Designing an antibody against a Saccharopolyspora DUF2188 protein

The surface this antibody covers is a patch of strands and loops, with a small contribution from a helix, on a DUF2188 domain-containing protein from Saccharopolyspora. It mixes arginines with hydrophobic and acidic side chains.

Target sequence: MSVLHVVPAERIGDGWKVVGADAAERRVPCQADAVEDACLELRYEGGEVVIHDLRGRVRDKRTVRPG

Starting antibody Fv: VH: QVQLQESGPGLVKPSETLSLTCTVSGGSSLRLVVEVGWIRQPPGKGLEWIGSIDLIFDTDYNPSLKSRVTISVDTSKNQFSLKMNSMTAADTAVYYCARNHLSRIPGHLFGVIVWIDYWGQGTLVTVSS VL: QSALTQPPSVSGAPGQRVAISCTGSSANIGADNAAHWYQQLPRTAPKLLIYGNNKRASGVPDRFSGSQSGTSASLVITGLQPEDEADYFCQSEDSNTNSTVFGTGTKVTVL

Co-folded model of the target and the binder:
């Protein structure tokens, strides 16, 4: 099962990124866009997107079904 | 320099809802405020954390107060609000808003330390008939 | 939510050393969430004194120091001055409740 994490950038307030085994190192300004990017990346194989808050705590998880 | 100012009524009747606003001003950058917290202090007593809201609208609440507290932000005004339902005499206190500073710990995957670096002046709220 | 435990009061003569303990748990101070300290002069808002266990805020004299060990933190004031007479609160974050927790507060009296 593939797992991607949506986390804040290294500098608090500088945006969001998707991290995981094969995830691209790309920042976006908006957490919601990072979540959408992560879900899209998993659209064929499926997996789980783990969403972190600004303090790095897990706030939500989303299951992506294989398509 | 960041400044926080609480505003709202000083007197609230029992069973009614408290509504307070925190106005945040000053600072050298448009992105100075990541998280605002609300704290209260009954006269002569200790500090009690009420809750917080951050710039992505995530909220945390004191579990003992959560059922009657709502913290929000008006993004068009950079104003933070506290609503507390069903007020009783036990809720009489000075209410503070405060800015939380978050600092990522180098070398930690997700580690952050959080402290309060600026406090508002406080506003006394009395709950009385 | 549990408060962090502090002694209700401590006292000392000018020039002496006082220490204030702040006892938490494995969910807060013991979870490496750091302890922070605030000074509250009479009828004023609290003011940051120590953050990150042992770092002094800007303008805080070096006679104030902080430390952390296990589930507890300590604030030490050396060379006690009359203007140090105030209430002192510790604070940490609790990982189980995702809450800010304050200490019960300590009144420092200068004799």
């Amino acid at each position: 099962m593939s797992v991607l994490h949506v986390v804040p950038a290294e500098r608090i307030g500088d945006g969001w990124k998707v991290v995981g085994a094969d995830a691209a190192e790309r920042r976006v300004p908006c957490q919601a866009d990072a979540v959408e990017d992560a879900c899209l990346e998993l659209r064929y194989e499926g997996g789980e997107v783990v969403i972190h808050d600004l303090r790095g705590r897990v706030r939500d998880k989303r299951t992506v079904r294989p398509g | 320099q960041v400044q926080l100012q609480e505003s709202g009524p000083g007197l609230v009747k029992p069973s009614e809802t408290l509504s307070l606003t925190c106005t945040v001003s000053g600072g050298s950058s448009l992105r100075l405020v990541v998280e605002v917290g609300w704290i209260r202090q009954p006269p002569g007593k200790g500090l009690e954390w009420i809750g917080s809201i951050d710039l992505i609208f995530d909220t945390d609440y004191n579990p003992s107060l959560k059922s009657r507290v709502t913290i929000s932000v008006d993004t068009s005004k950079n104003q933070f609000s506290l609503k507390m339902n069903s007020m009783t005499a036990a809720d009489t206190a000075v209410y503070y808003c405060a800015r939380n500073h978050l600092s990522r710990i180098p070398g930690h995957l997700f580690g952050v330390i959080v402290w309060i670096d600026y406090w508002g002046q406080g506003t006394l709220v009395t709950v009385s008939s | 939510q549990s408060a962090l435990t502090q002694p209700p009061s401590v006292s000392g003569a000018p020039g002496q050393r006082v220490a204030i303990s702040c006892t938490g748990s494995s969910a807060n101070i013991g979870a490496d969430n750091a302890a922070h300290w605030y000074q509250q002069l009479p009828r004023t808002a609290p003011k940051l004194l120590i953050y990150g266990n042992n770092k002094r805020a800007s303008g805080v004299p070096d006679r104030f120091s902080g430390s952390q060990s296990g589930t507890s933190a300590s604030l030490v004031i050396t060379g006690l001055q009359p203007e140090d007479e105030a209430d002192y609160f510790c604070q940490s974050e609790d990982s189980n409740t995702n809450s800010t927790v304050f200490g019960t507060g300590t009144k420092v009296t200068v004799l």

Binder residues carry HC for the heavy chain or LC for the light chain, and unprefixed residues belong to the target. Numbering is sequential along each chain. All structures and binding changes here are computational predictions, not experimental observations. Each variant is made from the baseline, the best design so far, and compared with it.

Q: Is the predicted effect of HC D58->Y on affinity enhancing, neutral or detrimental?

A: Strongly enhancing, and this variant becomes the baseline. In CDR-H2, the aspartate sits near the equally negative D53. Tyrosine instead lies against D53 and R59 and hydrogen-bonds to Q31, while HC R104 gains a hydrogen bond to the L54 backbone. Trading repulsion for packing probably helps here.

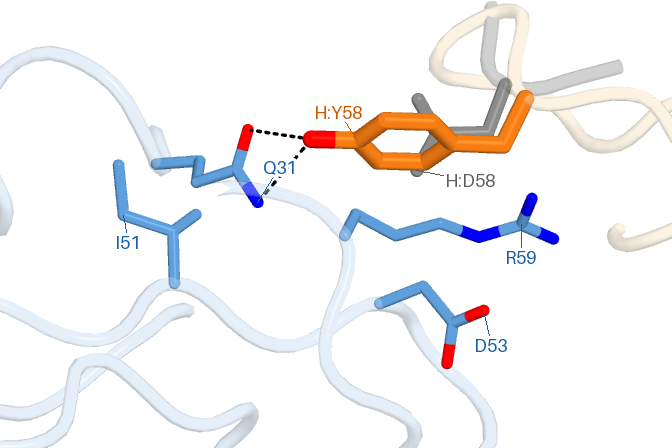
HC D58->Y, with the old side chain gray, the new one orange and target residues Q31, D53 and R59 blue. Each close-up shows one of several predicted models, with close polar atoms joined by dashes; the discussion ignores those that don't recur across predictions.

Q: Where does the HC L102->R variant stand against the baseline in predicted binding?

A: Far behind. This CDR-H3 leucine rests on L54 and R55. Arginine exchanges that packing for hydrogen bonds to the A9 and L54 backbones, and HC R104 loses contact with P8 and L54. The polar bonds seem a poor substitute for a hydrophobic fit.

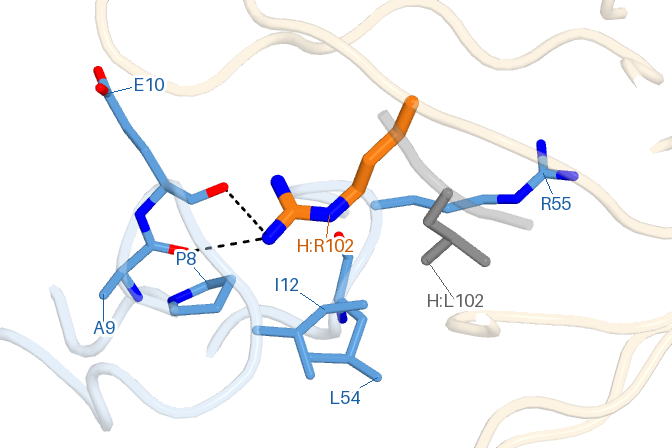
HC L102->R beside A9, I12, L54 and R55.

Q: Does HC D54->K/Y58->R/R104->K/F110->L improve binding?

A: No, predicted binding is much worse. In the baseline, HC D54 touches L54, HC Y58 meets Q31, D53 and R59, HC R104 reaches P8, E10 and L54, and HC F110 covers V7 and H52. The variant cannot be placed reliably on the target, so its contacts offer no explanation.

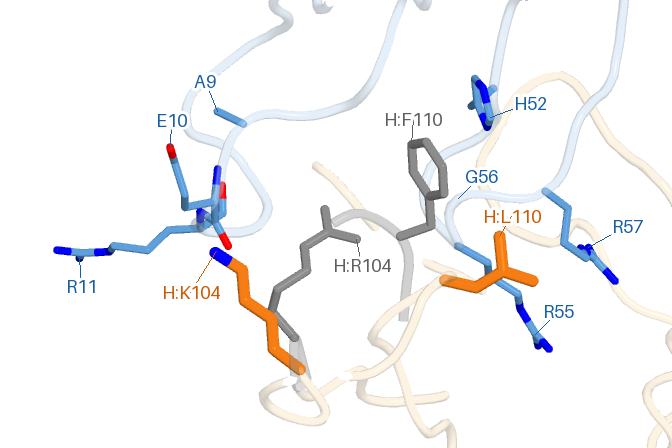
HC R104->K/F110->L laid onto the baseline pose, near E10, H52 and R55.

Q: Can HC I56->A/D60->T/L102->R/L109->D be regarded as beneficial?

A: No, it is predicted to be highly detrimental. The mutations replace side chains that pack against W16 and L54 (HC I56), pair with R57 and R59 (HC D60) and graze V19 (HC L109). The new pose is uncertain. HC L102->R is already costly alone, so the share of the others is unknown.

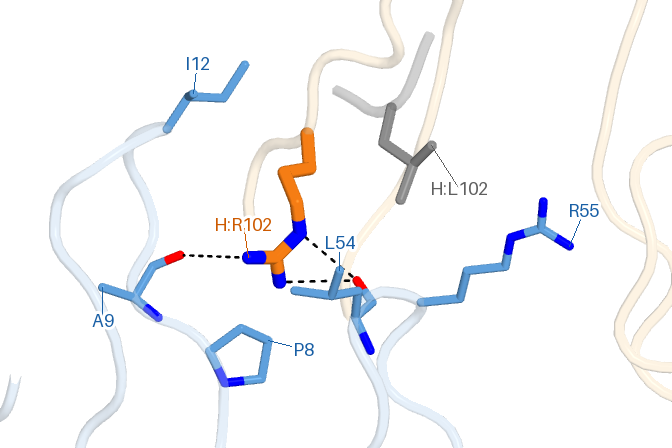
HC L102->R with P8, I12, L54 and R55.

Q: Is HC E35->D deleterious to binding?

A: Yes, the prediction is weaker binding. Either acid at this CDR-H1 position forms a salt bridge with R55. With the shorter one, HC D54 and HC D60 come near the negative D53, although LC E93 gains a bridge to R57. Shorter reach may draw the interface into a less favorable arrangement.

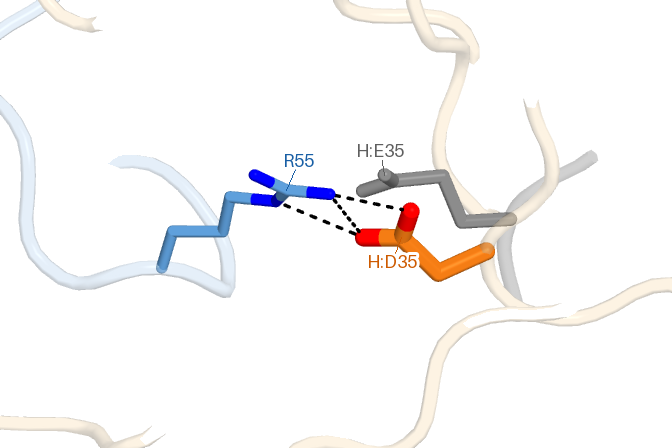
HC E35->D next to R55.

Q: Is the HC V114->E variant expected to bind more or less avidly than the baseline?

A: Less avidly. In CDR-H3, glutamate keeps the valine's packing against R55 and adds a salt bridge, and HC D60 also pairs with R55. However, HC L102 comes away from L54. That loss, or the cost of stripping water from another acid, may outweigh the added attraction.

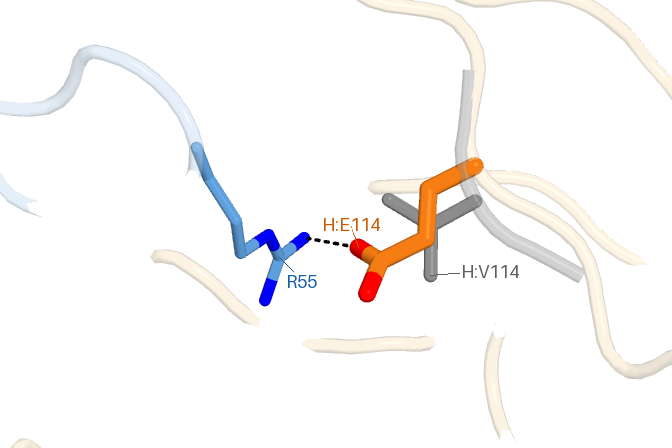
HC V114->E next to R55.

Q: How would you classify HC S52->K/N100->D/R104->K with LC N98->D: enhancing, neutral or detrimental?

A: Enhancing for predicted affinity, and all four mutations carry forward. HC D100 turns a glancing contact with R55 into a salt bridge, and LC D98 adds a salt bridge and a backbone hydrogen bond to its packing against R57. HC K104 keeps packing against P8 and E10, adds I12, and bonds to the backbone of P8 instead of E10 and L54.

There are apparent costs: HC K104 nears K17, HC D60 nears D53, and HC K52 puts positive charge by R55 and R59, where serine makes no lasting contact. No mutation can be credited individually.

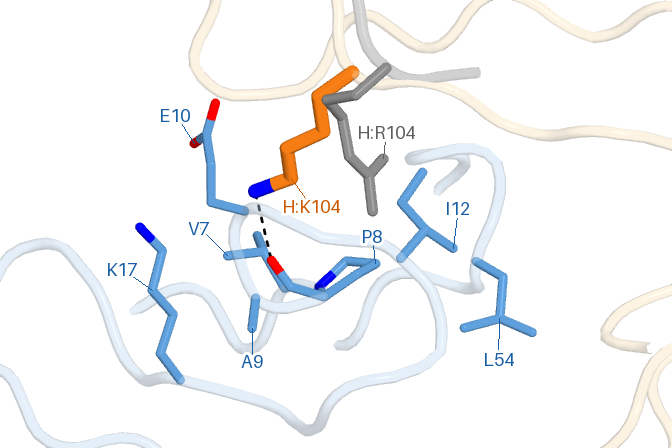
HC R104->K among P8, E10, I12 and K17.

Q: Where does HC Y58->D/D100->N with LC D32->G/D98->N stand relative to the baseline?

A: About level in predicted binding, so the baseline stays. HC N100 and LC N98 give up the salt bridges to R55 and R57, and LC position 32 has no stable contact either way. HC D58 again sits near D53 but now also pairs with R59, which may offset the losses. The tyrosine and the two acids thus appear dispensable in this combination.

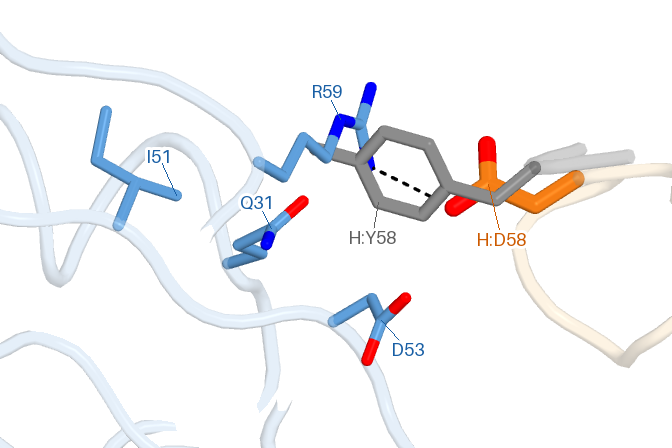
HC Y58->D with Q31, D53 and R59.

Q: Does HC E35->A/K52->Q/F110->Q/V114->D improve binding?

A: No, computed binding falls sharply. HC A35 loses the salt bridge to R55, and HC Q110 leaves the patch of H5, V7 and H52 that phenylalanine covers. HC K104 also loosens from P8 and E10. Removing the repulsion at HC position 52 and adding a bridge from HC D114 to R55 evidently cannot compensate.

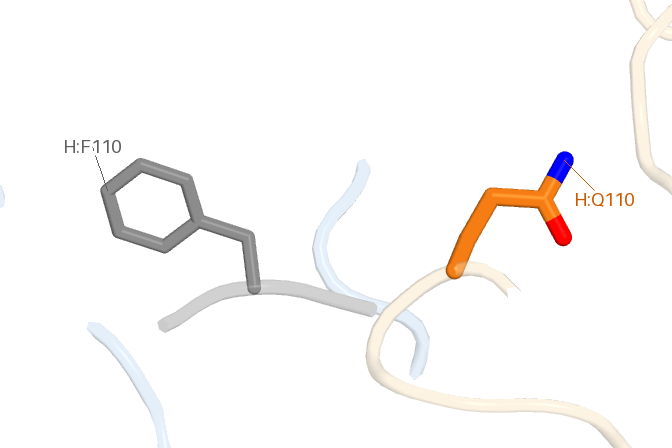
HC F110->Q, with the old binder laid onto the new pose.

Q: Can HC L102->K be considered beneficial for engaging the target?

A: No, it is strongly detrimental in the model. Lysine hydrogen-bonds to the L54 backbone but forfeits leucine's packing against I12, L54 and R55, and HC K104 loses contacts with P8 and E10. As with arginine, a positive side chain seems ill suited to a partly hydrophobic site beside R55.

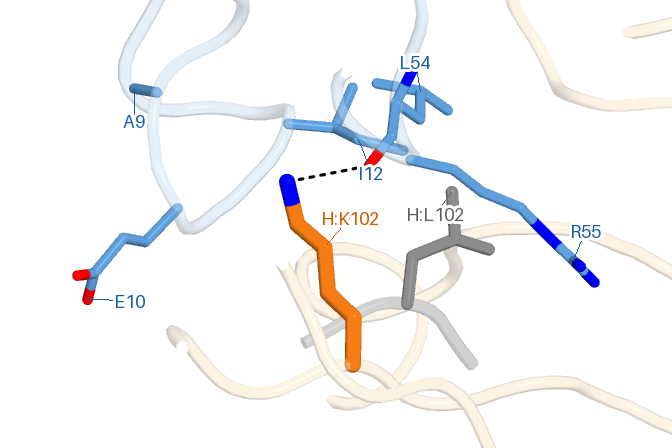
HC L102->K beside I12, L54 and R55.

Q: Is HC D60->F deleterious?

A: Yes, predicted binding suffers severely. This CDR-H2 aspartate bridges R57 and R59 despite lying near D53. The variant has no dependable pose, but phenylalanine cannot form salt bridges, so their loss is a plausible cause.

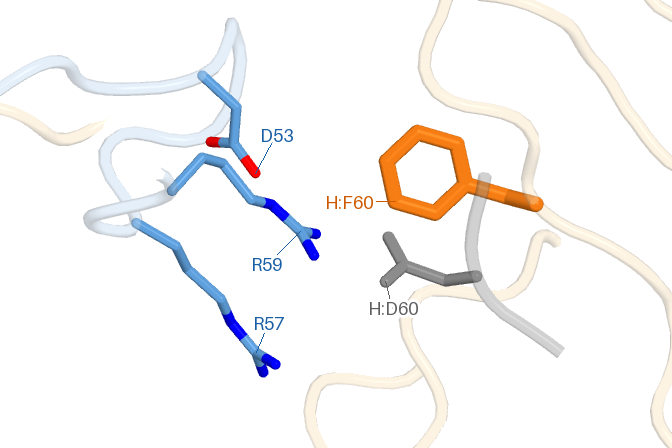
HC D60->F with D53, R57 and R59.

Q: Does the HC V34->A/K52->R/I56->P/L102->N variant bind more or less avidly?

A: Less avidly, by prediction. HC position 34 still only brushes the target, and HC R52 packs against R55 while remaining among like charges. HC P56 keeps W16 but trades L54 for Q31. HC N102 replaces leucine's packing with bonds to the I12 and L54 backbones, echoing the earlier losses there, though its effect is not isolated.

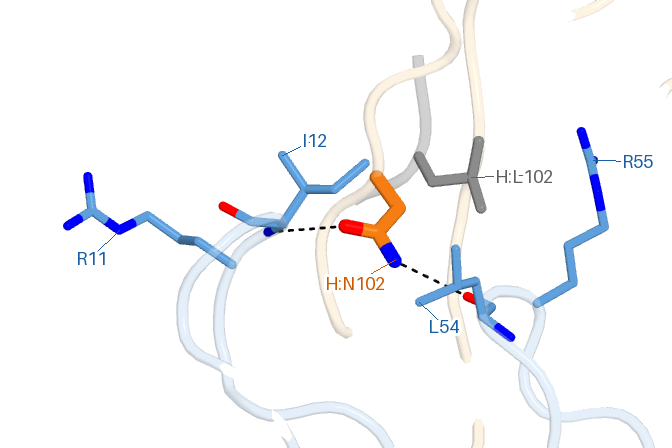
HC L102->N beside I12, L54 and R55.

Q: Is HC Y58->F enhancing, neutral or detrimental?

A: Roughly neutral for predicted affinity, and tyrosine stays. Phenylalanine keeps the packing against R59 but not D53. Backbone hydrogen bonds from HC T59 to R59 and LC D98 to R57 disappear, as does the repulsion between HC D60 and D53. The hydroxyl appears to matter little.

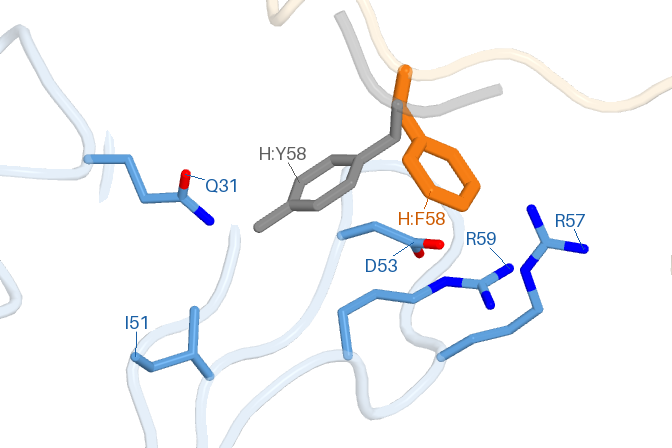
HC Y58->F with Q31, D53 and R59.

Q: Where does HC I56->W/Y58->W/K104->H/V112->I stand against the baseline?

A: Far behind in modelled binding. The tryptophans touch more of the target, HC W56 adding Q31 and HC W58 adding I51 and H52. Yet HC H104 keeps only E10, HC I112 loses I12, and HC D54, HC L102 and HC F110 lose L54, R55 and H5 respectively. The added bulk may unseat neighboring side chains.

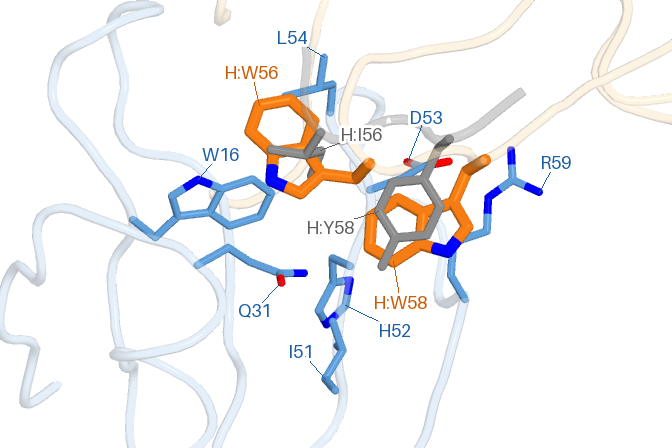
HC I56->W/Y58->W among W16, Q31, I51, H52 and L54.

Q: Does HC I56->N improve binding?

A: Yes, predicted binding improves, and the mutation joins the baseline. This CDR-H2 side chain leaves W16 and L54 to rest against Q31, while HC V34 settles onto L54 and LC D98 loses its backbone bond to R57. A small polar residue may suit Q31, with the valine making up the hydrophobic contact.

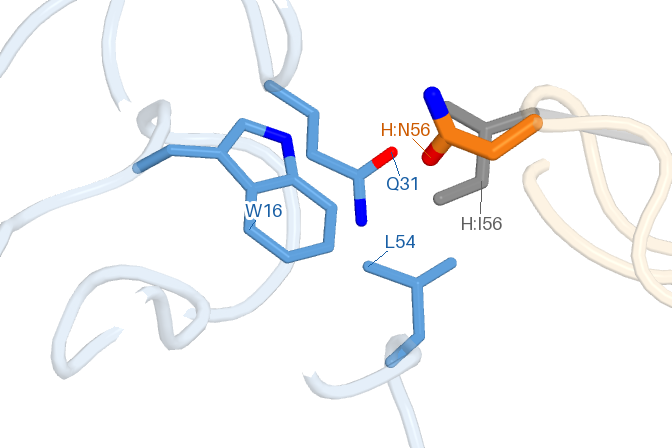
HC I56->N with W16, Q31 and L54.

Q: Can HC D54->E be regarded as beneficial?

A: No, it is predicted to be very detrimental. Glutamate retains the packing against L54 and adds a bond to its backbone, but carries negative charge close to D53. HC L102 loses R55 and HC F110 loses H5. The extra length probably brings both repulsion and a poorer fit.

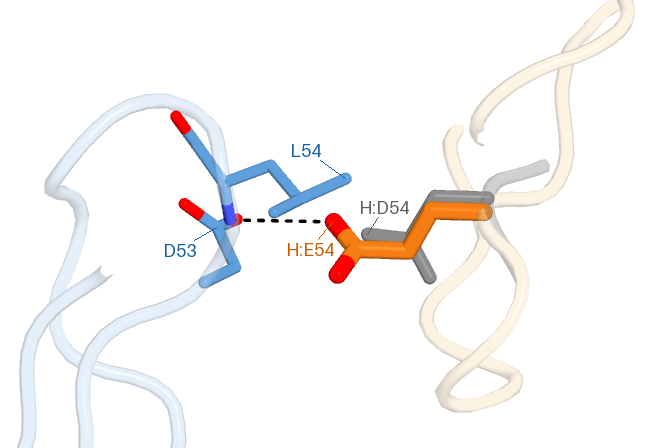
HC D54->E beside D53 and L54.

Q: Is HC R31->Y/L109->S with LC D98->Q/S99->D deleterious?

A: Yes, expected binding is weaker. HC Y31 drops a faint contact with D14, HC S109 gives up V19, and LC position 99 remains without a stable partner. LC Q98 exchanges packing and a salt bridge with R57 for a backbone bond to R55. Elsewhere, LC T97 gains a backbone bond to R57 and HC K104 loses packing against P8. Any of these losses could contribute.

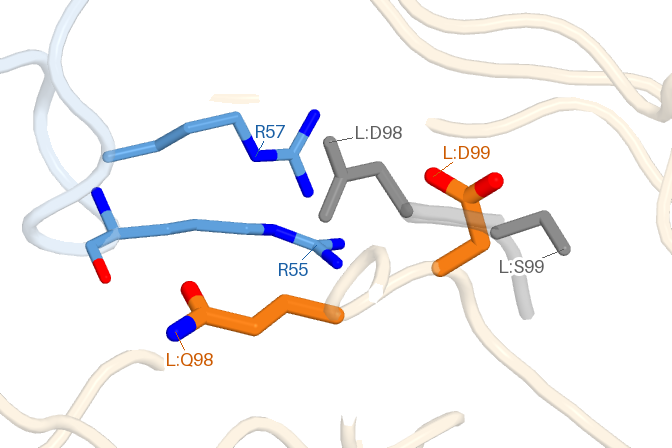
LC D98->Q/S99->D near R55 and R57.

The best design overall carries HC S52->K/I56->N/D58->Y/N100->D/R104->K and LC N98->D. It is predicted to bind far better than the start, and its interface is modelled with confidence.

Final sequence: VH: QVQLQESGPGLVKPSETLSLTCTVSGGSSLRLVVEVGWIRQPPGKGLEWIGKIDLNFYTDYNPSLKSRVTISVDTSKNQFSLKMNSMTAADTAVYYCARDHLSKIPGHLFGVIVWIDYWGQGTLVTVSS VL: QSALTQPPSVSGAPGQRVAISCTGSSANIGADNAAHWYQQLPRTAPKLLIYGNNKRASGVPDRFSGSQSGTSASLVITGLQPEDEADYFCQSEDSNTDSTVFGTGTKVTVL

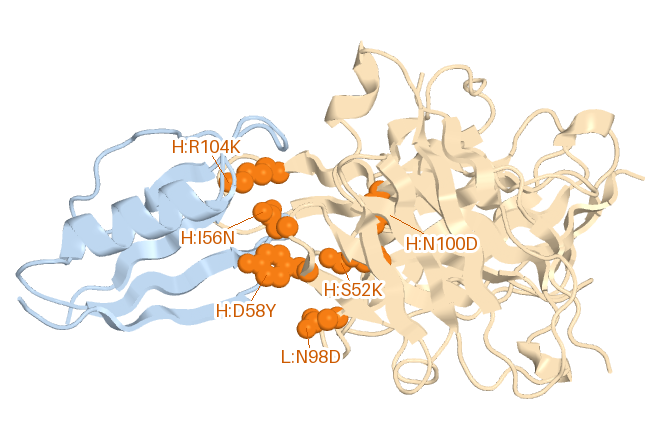
The final complex, with the target pale blue, the binder pale orange and the mutated side chains as orange spheres.

The predictions favor a binder that meets the target's arginines with well-placed acids: HC E35, HC D100 and LC E93 at R55, LC D98 at R57, and HC D60 between R57 and R59. Single mutations support HC E35 and HC D60, whereas HC D100 and LC D98 are tested only in groups. Length matters as well as charge, with glutamate preferred at HC position 35 and aspartate at HC position 54.

They also favor hydrophobic packing, most clearly HC L102 against I12, L54 and R55, along with HC V114 against R55. HC F110 on H5, V7 and H52, HC L109 on V19 and the long side chain of HC K104 along P8, E10 and I12 have less direct support. At HC position 58, tyrosine and phenylalanine serve about equally against R59, and at HC position 56 asparagine beside Q31 is preferred to isoleucine.

The predictions argue against positive charge at HC position 102, a longer acid reaching toward D53, removing the acid at HC position 60, and adding several bulky side chains together. An extra salt bridge or hydrogen bond often fails to pay when it displaces the packing around L54 and R55.